Researcher: The target is a Dabb family protein from Aeromonas simiae.

Target sequence: MIRQILLIEFAPATQSAEVAALRSAFLALPRQVPGVLSVECGIGDRPQEQGFSHSVLLTFADEAARLRCLNHPDRLALEAQLSRCTSRLAVFDYTLYPDDRVGTEQGG

Starting minibinder: GPSPELTAEQEAEFQRLFLRFARSIAREASRERGGHHPYVFDFPAYRRAVAELAASSSMTIAEAVLEVARRNFRRYDRQ

Backbone model:
């Protein structure tokens, strides 16, 4: 599996409707792109006067799924929205191997 | 002195191209080097740099955006 982490600092003039539209666009990707297993959007628990305030975590089945997503028209449109309404964006992609995680959700 | 800004047309091209170019550059470097991706983007700074390049040279807007994406990658790829 492959993960992509985005940390977003919105431009000061960004409207709440723009943030909501960007969030909705990210959350729609699993239905639009085969192999996007999940998308999670977060807001930082402690409001900051500066710095990254929002997160997106995407999970892809494999590299082919990641590439299919990155080249998908809906992802390209979403990236235009990102570049329009953010001051800073941090992006980090990594492969998640089976041994890199431990879950506690077995049996509920 | 002058502080050029992107026109509406140039802004649309910046929004369309910058992250696509940034990803393409990072992908190519990974294939060659197995290397690290530099991934903190400062969009106001990139817009200023693109506007300056487009105003002070014969570059098209696409060429200016590509050059700024390359500069950003080099700044973070210090392996």
């Amino acid at each position: 599996m492959i993960r992509q982490i985005l940390l977003i600092e919105f431009a000061p003039a960004t409207q709440s409707a723009e943030v909501a539209a960007l969030r909705s666009a990210f959350l729609a990707l699993p239905r639009q792109v085969p192999g996007v297993l999940s998308v999670e959007c977060g807001i930082g628990d402690r409001p900051q006067e500066q710095g990254f305030s929002h997160s997106v975590l995407l999970t892809f089945a494999d590299e082919a799924a990641r590439l299919r997503c990155l080249n998908h028209p809906d992802r390209l449109a979403l990236e235009a929205q990102l570049s329009r309404c953010t001051s800073r964006l941090a992006v980090f992609d990594y492969t998640l191997y089976p041994d890199d995680r431990v879950g506690t959700e077995q049996g509920g | 002195g002058p502080s050029p800004e992107l026109t509406a047309e140039q802004e649309a091209e910046f929004q369309r191209l910058f992250l696509r170019f940034a990803r393409s550059i990072a992908r190519e470097a990974s294939r060659e080097r197995g290397g690290h991706h530099p991934y903190v983007f400062d969009f106001p700074a990139y817009r200023r740099a693109v506007a300056e390049l487009a105003a002070s040279s014969s570059m098209t807007i696409a060429e200016a955006v590509l050059e700024v994406a390359r500069r950003n990658f080099r700044r973070y790829d210090r392996q």

Modeller: Every structure and binding outcome discussed here is computed, not measured.

Researcher: What happens with histidine in place of Leu19 and leucine in place of Pro44 on the binder?

Modeller: The modelled interaction gets much weaker. Originally, Leu19 in the first helix rests against target Glu79, and Pro44 in the second against target Ser87. The variant cannot be placed reliably, and this step cannot separate the two substitutions. The starting design remains the running best.

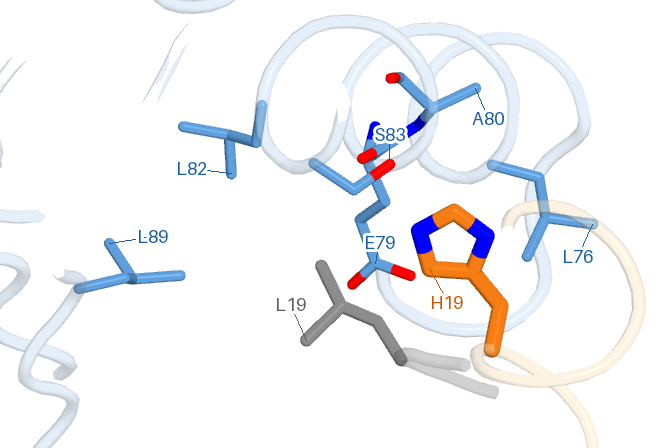
Histidine (orange) in place of Leu19 (gray), overlaid on the earlier pose, with target residues including Glu79 and Leu89 in blue. Throughout, dashed lines are the polar contacts of just the one model drawn; the text goes by what most predictions agree on, which may be fewer bonds.

Researcher: And asparagine in place of Pro44, alone?

Modeller: That is expected to hurt badly, so proline stays. No dependable binding position emerges. Besides touching target Ser87, proline restricts the backbone, which may hold neighbouring binder Phe43 in position.

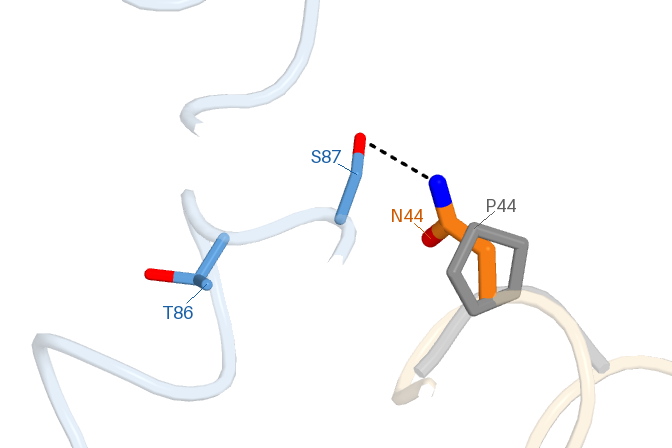
Asparagine in place of Pro44, beside target Thr86 and Ser87.

Researcher: What about asparagine in place of Gln15, in the first helix?

Modeller: The modelled interaction gets stronger, making this the running best. Glutamine lies against target Ala80 and Arg84. Asparagine keeps both contacts and adds packing and a hydrogen bond with target Ser83. Being one carbon shorter probably seats its amide better against this helix.

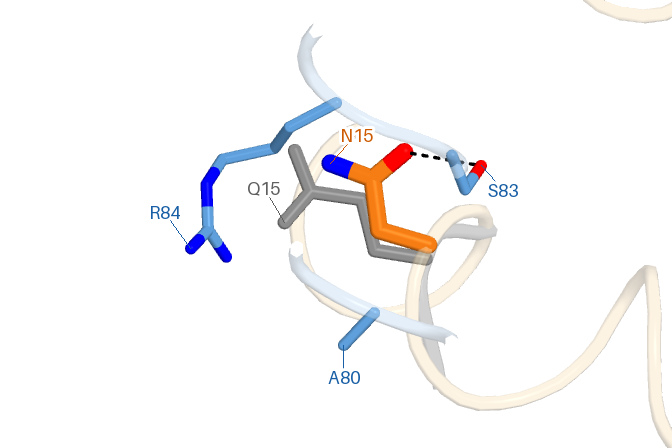
Asparagine in place of Gln15, with target Ala80, Ser83 and Arg84.

Researcher: How does serine in place of Phe43 fare?

Modeller: It greatly weakens the modelled interaction and is dropped. Phe43, in the second helix, nestles against target Ser83, Thr86 and Leu89, and shares a backbone hydrogen bond with Ser87. The variant's placement is uncertain, but serine is presumably too small and polar to cover that patch.

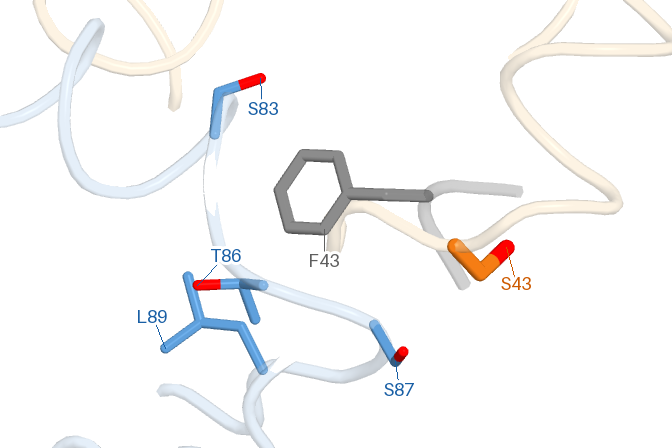
Serine in place of Phe43, overlaid on the earlier pose near target Ser83, Thr86, Ser87 and Leu89.

Researcher: And histidine in place of Phe43?

Modeller: This too is expected to hurt greatly, so phenylalanine stays. Histidine keeps the backbone bond and hydrogen-bonds to target Ser83, but loses Thr86 and Leu89. Elsewhere, binder Arg27, Phe41 and Arg47 lose contacts with target Leu67, Val91 and Ser83, respectively. New polar bonds apparently cannot replace a hydrophobic ring here.

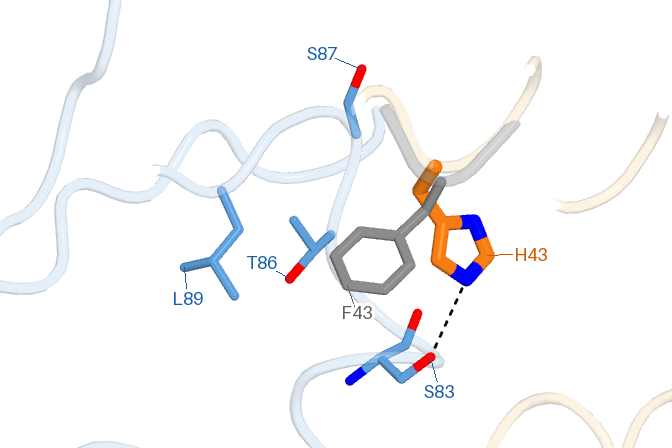
Histidine in place of Phe43, with target Ser83, Thr86, Ser87 and Leu89.

Researcher: What does serine in place of His36 do in the binder's loop?

Modeller: The modelled interaction hardly changes, and the running best stands. Histidine touches target Asp93, whereas serine has no consistent partner. Other contacts shift too, but histidine seems to contribute little in this design.

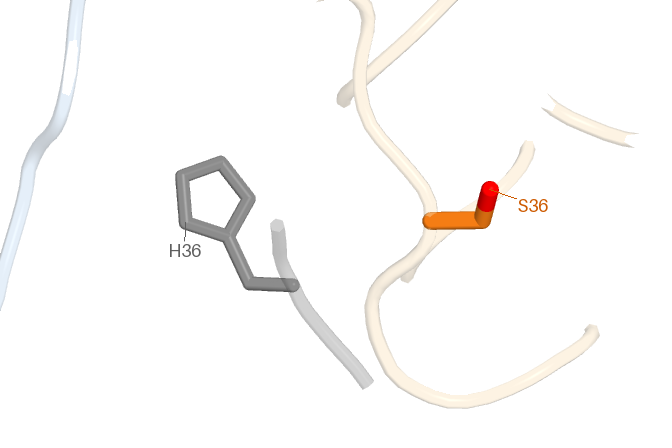
Serine in place of His36, with the earlier binder overlaid on the new pose.

Researcher: What about leucine in place of Arg23, in the first helix?

Modeller: It is expected neither to help nor to hurt, so arginine remains. Arg23 lies against target Leu70, hydrogen-bonds to its backbone and forms a salt bridge with Glu79. Leucine trades these for a hydrophobic contact with target Val91, which may compensate.

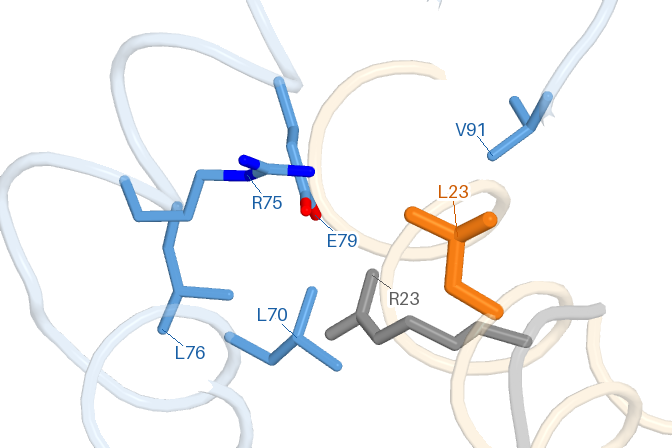
Leucine in place of Arg23, near target Leu70, Glu79 and Val91.

Researcher: And leucine in place of Arg27, together with glutamate in place of Ser30?

Modeller: The pair is expected to help, and both enter the running best. In the first helix, Arg27 touches target Leu67 and forms a salt bridge with Glu63, but sits near the similarly charged Arg66. Leucine instead meets the target's hydrophobic Leu67 and Leu70. Ser30 has no lasting contact, while glutamate forms a salt bridge with target Arg66, despite the nearby negative Glu63. Binder His36 also gains contacts with target Ile2 and Glu63. Packing and charge pairing may both contribute; neither substitution is tested alone.

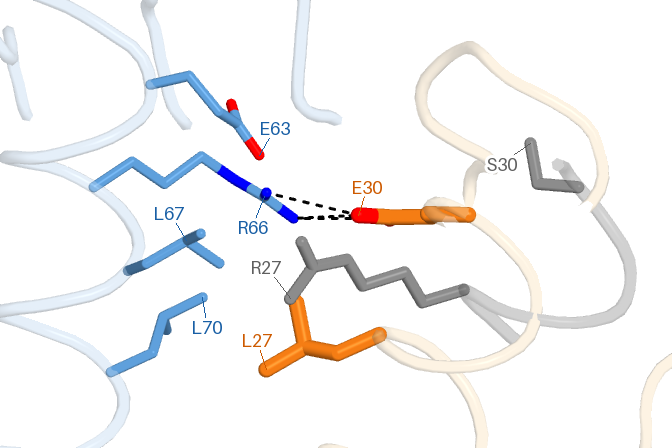
Leucine in place of Arg27 and glutamate in place of Ser30, with target Glu63, Arg66, Leu67 and Leu70.

Researcher: How about phenylalanine in place of Arg23?

Modeller: The modelled interaction stays about level, and the substitution is not kept. Arginine's polar bonds, now including one to target Asn71, give way to a ring lying against Leu70, Glu79 and Val91. Those bonds appear dispensable.

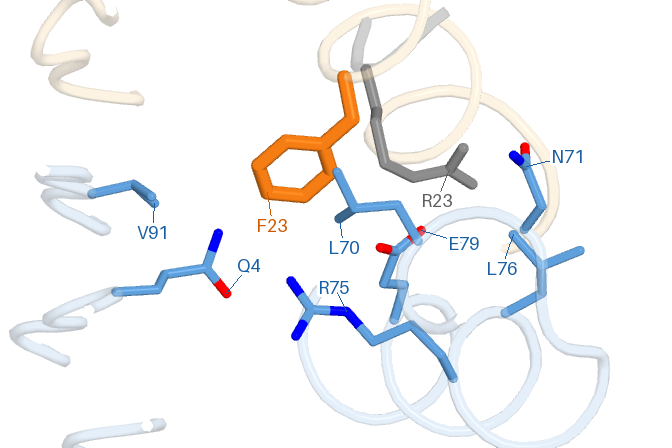
Phenylalanine in place of Arg23, near target Leu70, Asn71, Glu79 and Val91.

Researcher: What comes of arginine in place of Phe41?

Modeller: A far weaker modelled interaction, so Phe41 stays. It sits in the binder's strand, pairing its backbone with target Leu89 while touching Leu89 and Val91. Arginine yields no trustworthy arrangement, plausibly because burying a charge against these hydrophobic residues is costly.

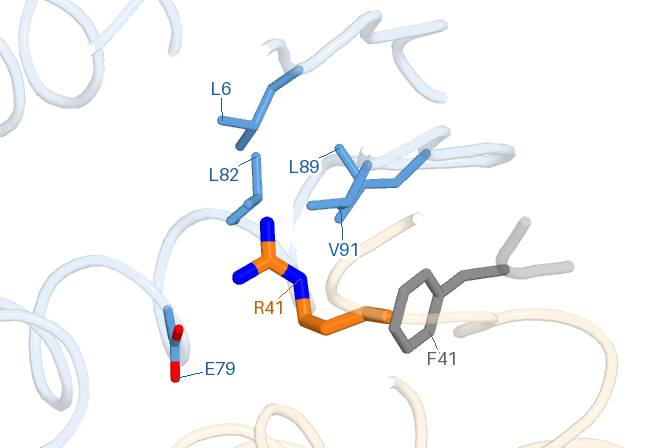
Arginine in place of Phe41, overlaid on the earlier pose near target Leu6, Leu82, Leu89 and Val91.

Researcher: And methionine in place of Arg23?

Modeller: Predicted binding is essentially unchanged, as is the running best. Methionine gives up arginine's bonds and only grazes target Glu79, while binder Leu19 gains contact with target Leu89. Position 23 again looks tolerant.

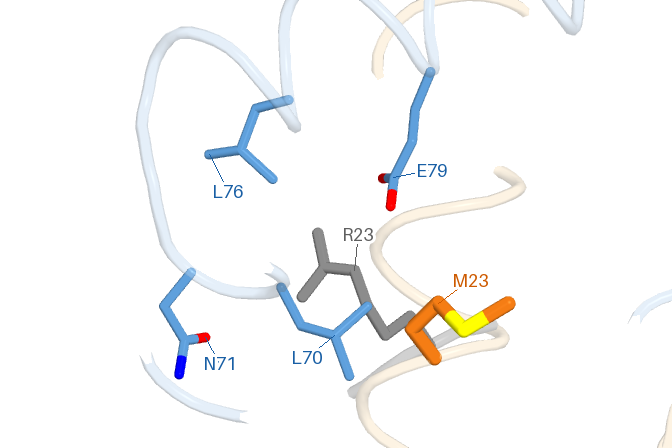
Methionine in place of Arg23, with target Leu70, Asn71, Leu76 and Glu79.

Researcher: What does leucine in place of Asn15 do?

Modeller: The modelled interaction gets much weaker, so asparagine is retained. Leucine still touches target Ser83 and Arg84, but its side chain cannot hydrogen-bond to Ser83. That bond also disappears in several neutral steps, however, so its loss alone does not explain the drop. A branched, nonpolar group may fit this polar spot poorly.

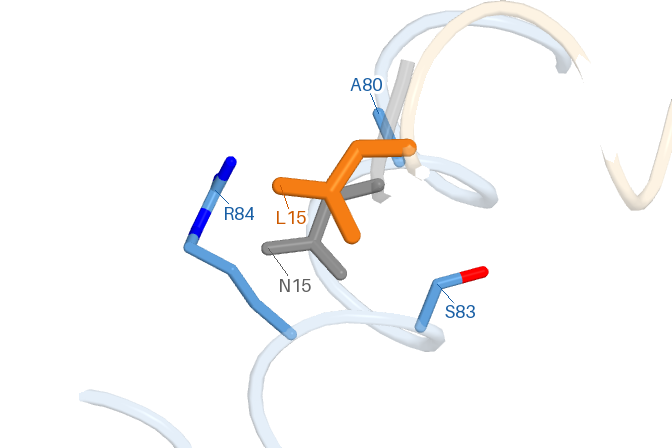
Leucine in place of Asn15, beside target Ala80, Ser83 and Arg84.

Researcher: What about lysine in place of Arg23 with tyrosine in place of Phe41?

Modeller: Together they are expected to make little difference, and neither is carried forward. Lysine preserves the bond to the backbone of target Leu70 and the salt bridge with Glu79. Tyrosine keeps the backbone pairing and packing with target Leu89, though it loses Val91. Conserving charge and ring character probably explains the tolerance.

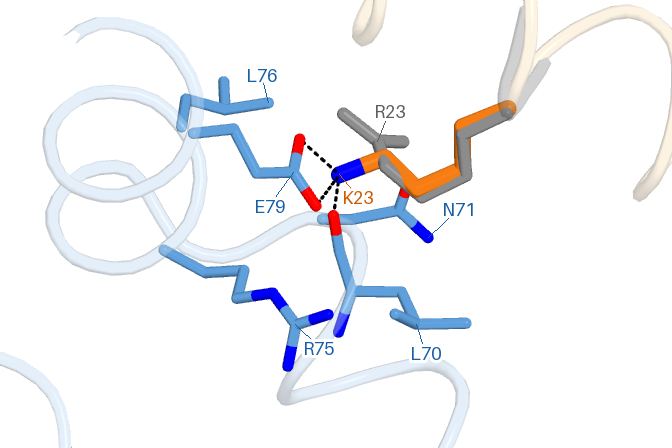
Lysine in place of Arg23, near target Leu70, Asn71 and Glu79.

Researcher: And leucine in place of Phe14 with valine in place of Asp42?

Modeller: This step is expected to hurt severely and is discarded. Phe14, in the first helix, only brushes target Ser83, and Asp42, in the strand, only brushes target Ser87 and Arg88. The variant has no reliable placement. Such light contacts do not explain the result, and either substitution, or both, could be responsible.

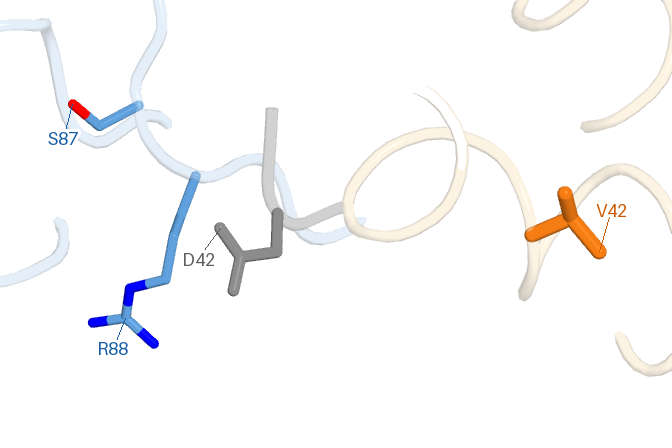
Valine in place of Asp42, overlaid on the earlier pose beside target Ser87 and Arg88.

Researcher: How does tyrosine in place of His36 fare?

Modeller: It strengthens the modelled interaction and joins the running best. Histidine by now touches target Ile2 and Asp93 and hydrogen-bonds to Glu63. Tyrosine retains all that and adds packing against target Glu63, Arg66 and Tyr94. Its larger ring seems to span the target's helix and strands while still offering a polar group.

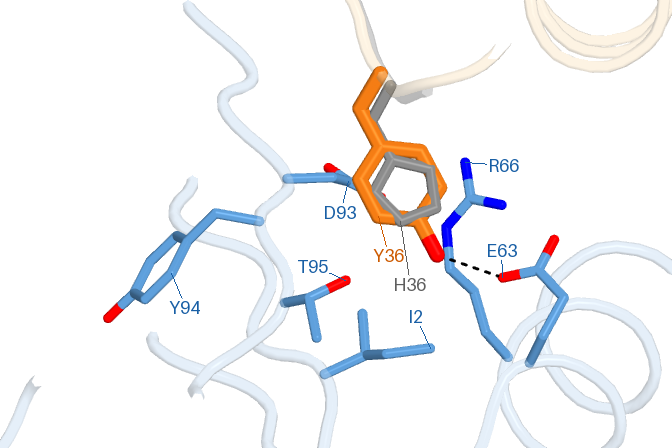
Tyrosine in place of His36, with target Ile2, Glu63, Arg66, Asp93 and Tyr94.

Researcher: And serine in place of Tyr36?

Modeller: The modelled interaction gets weaker, so tyrosine stays. Serine scarcely reaches target Asp93 and loses the ring's other contacts. Since serine roughly matches histidine in an earlier design, the cost here probably reflects how much more surface tyrosine covers.

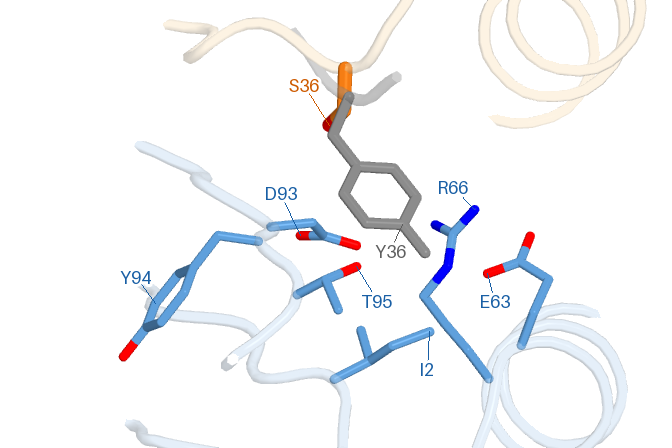
Serine in place of Tyr36, with target Ile2, Glu63, Arg66, Asp93 and Tyr94.

Researcher: Which design is best overall?

Modeller: The one carrying Asn15, Leu27, Glu30 and Tyr36. Its modelled interaction is much stronger than the starting design's, and its interface is predicted with confidence.

Final sequence: GPSPELTAEQEAEFNRLFLRFARSIALEAERERGGYHPYVFDFPAYRRAVAELAASSSMTIAEAVLEVARRNFRRYDRQ

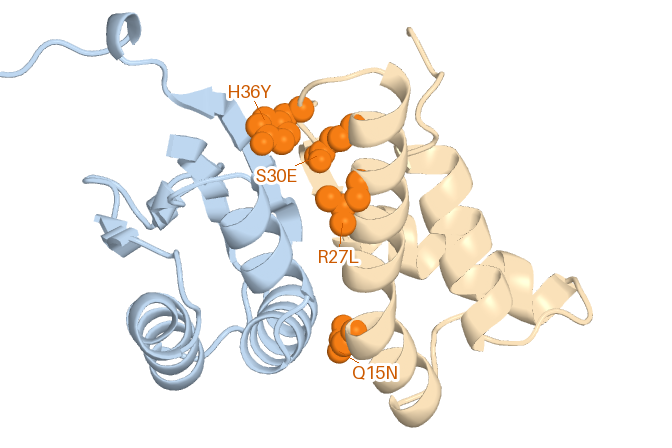
The final complex, with the target pale blue, the binder pale orange and side chains that differ from the start as orange spheres.

Researcher: What does this target want from a binder?

Modeller: The predictions favor backbone pairing from binder Tyr39, Phe41 and Phe43 to target Val91, Leu89 and Ser87, supported by an aromatic ring at 41, phenylalanine at 43 and proline at 44. They also favor a small amide at binder position 15, leucine at 27 combined with glutamate at 30, and tyrosine at 36 reaching across the target's helix and strands. Binder position 23 accepts either positive or hydrophobic side chains.

They argue against arginine at 41, smaller polar residues at 43, leucine at 15, replacing Pro44 and shrinking Tyr36. Substitutions at binder positions 14, 19 and 42 call for caution, though the evidence there comes only from pairs.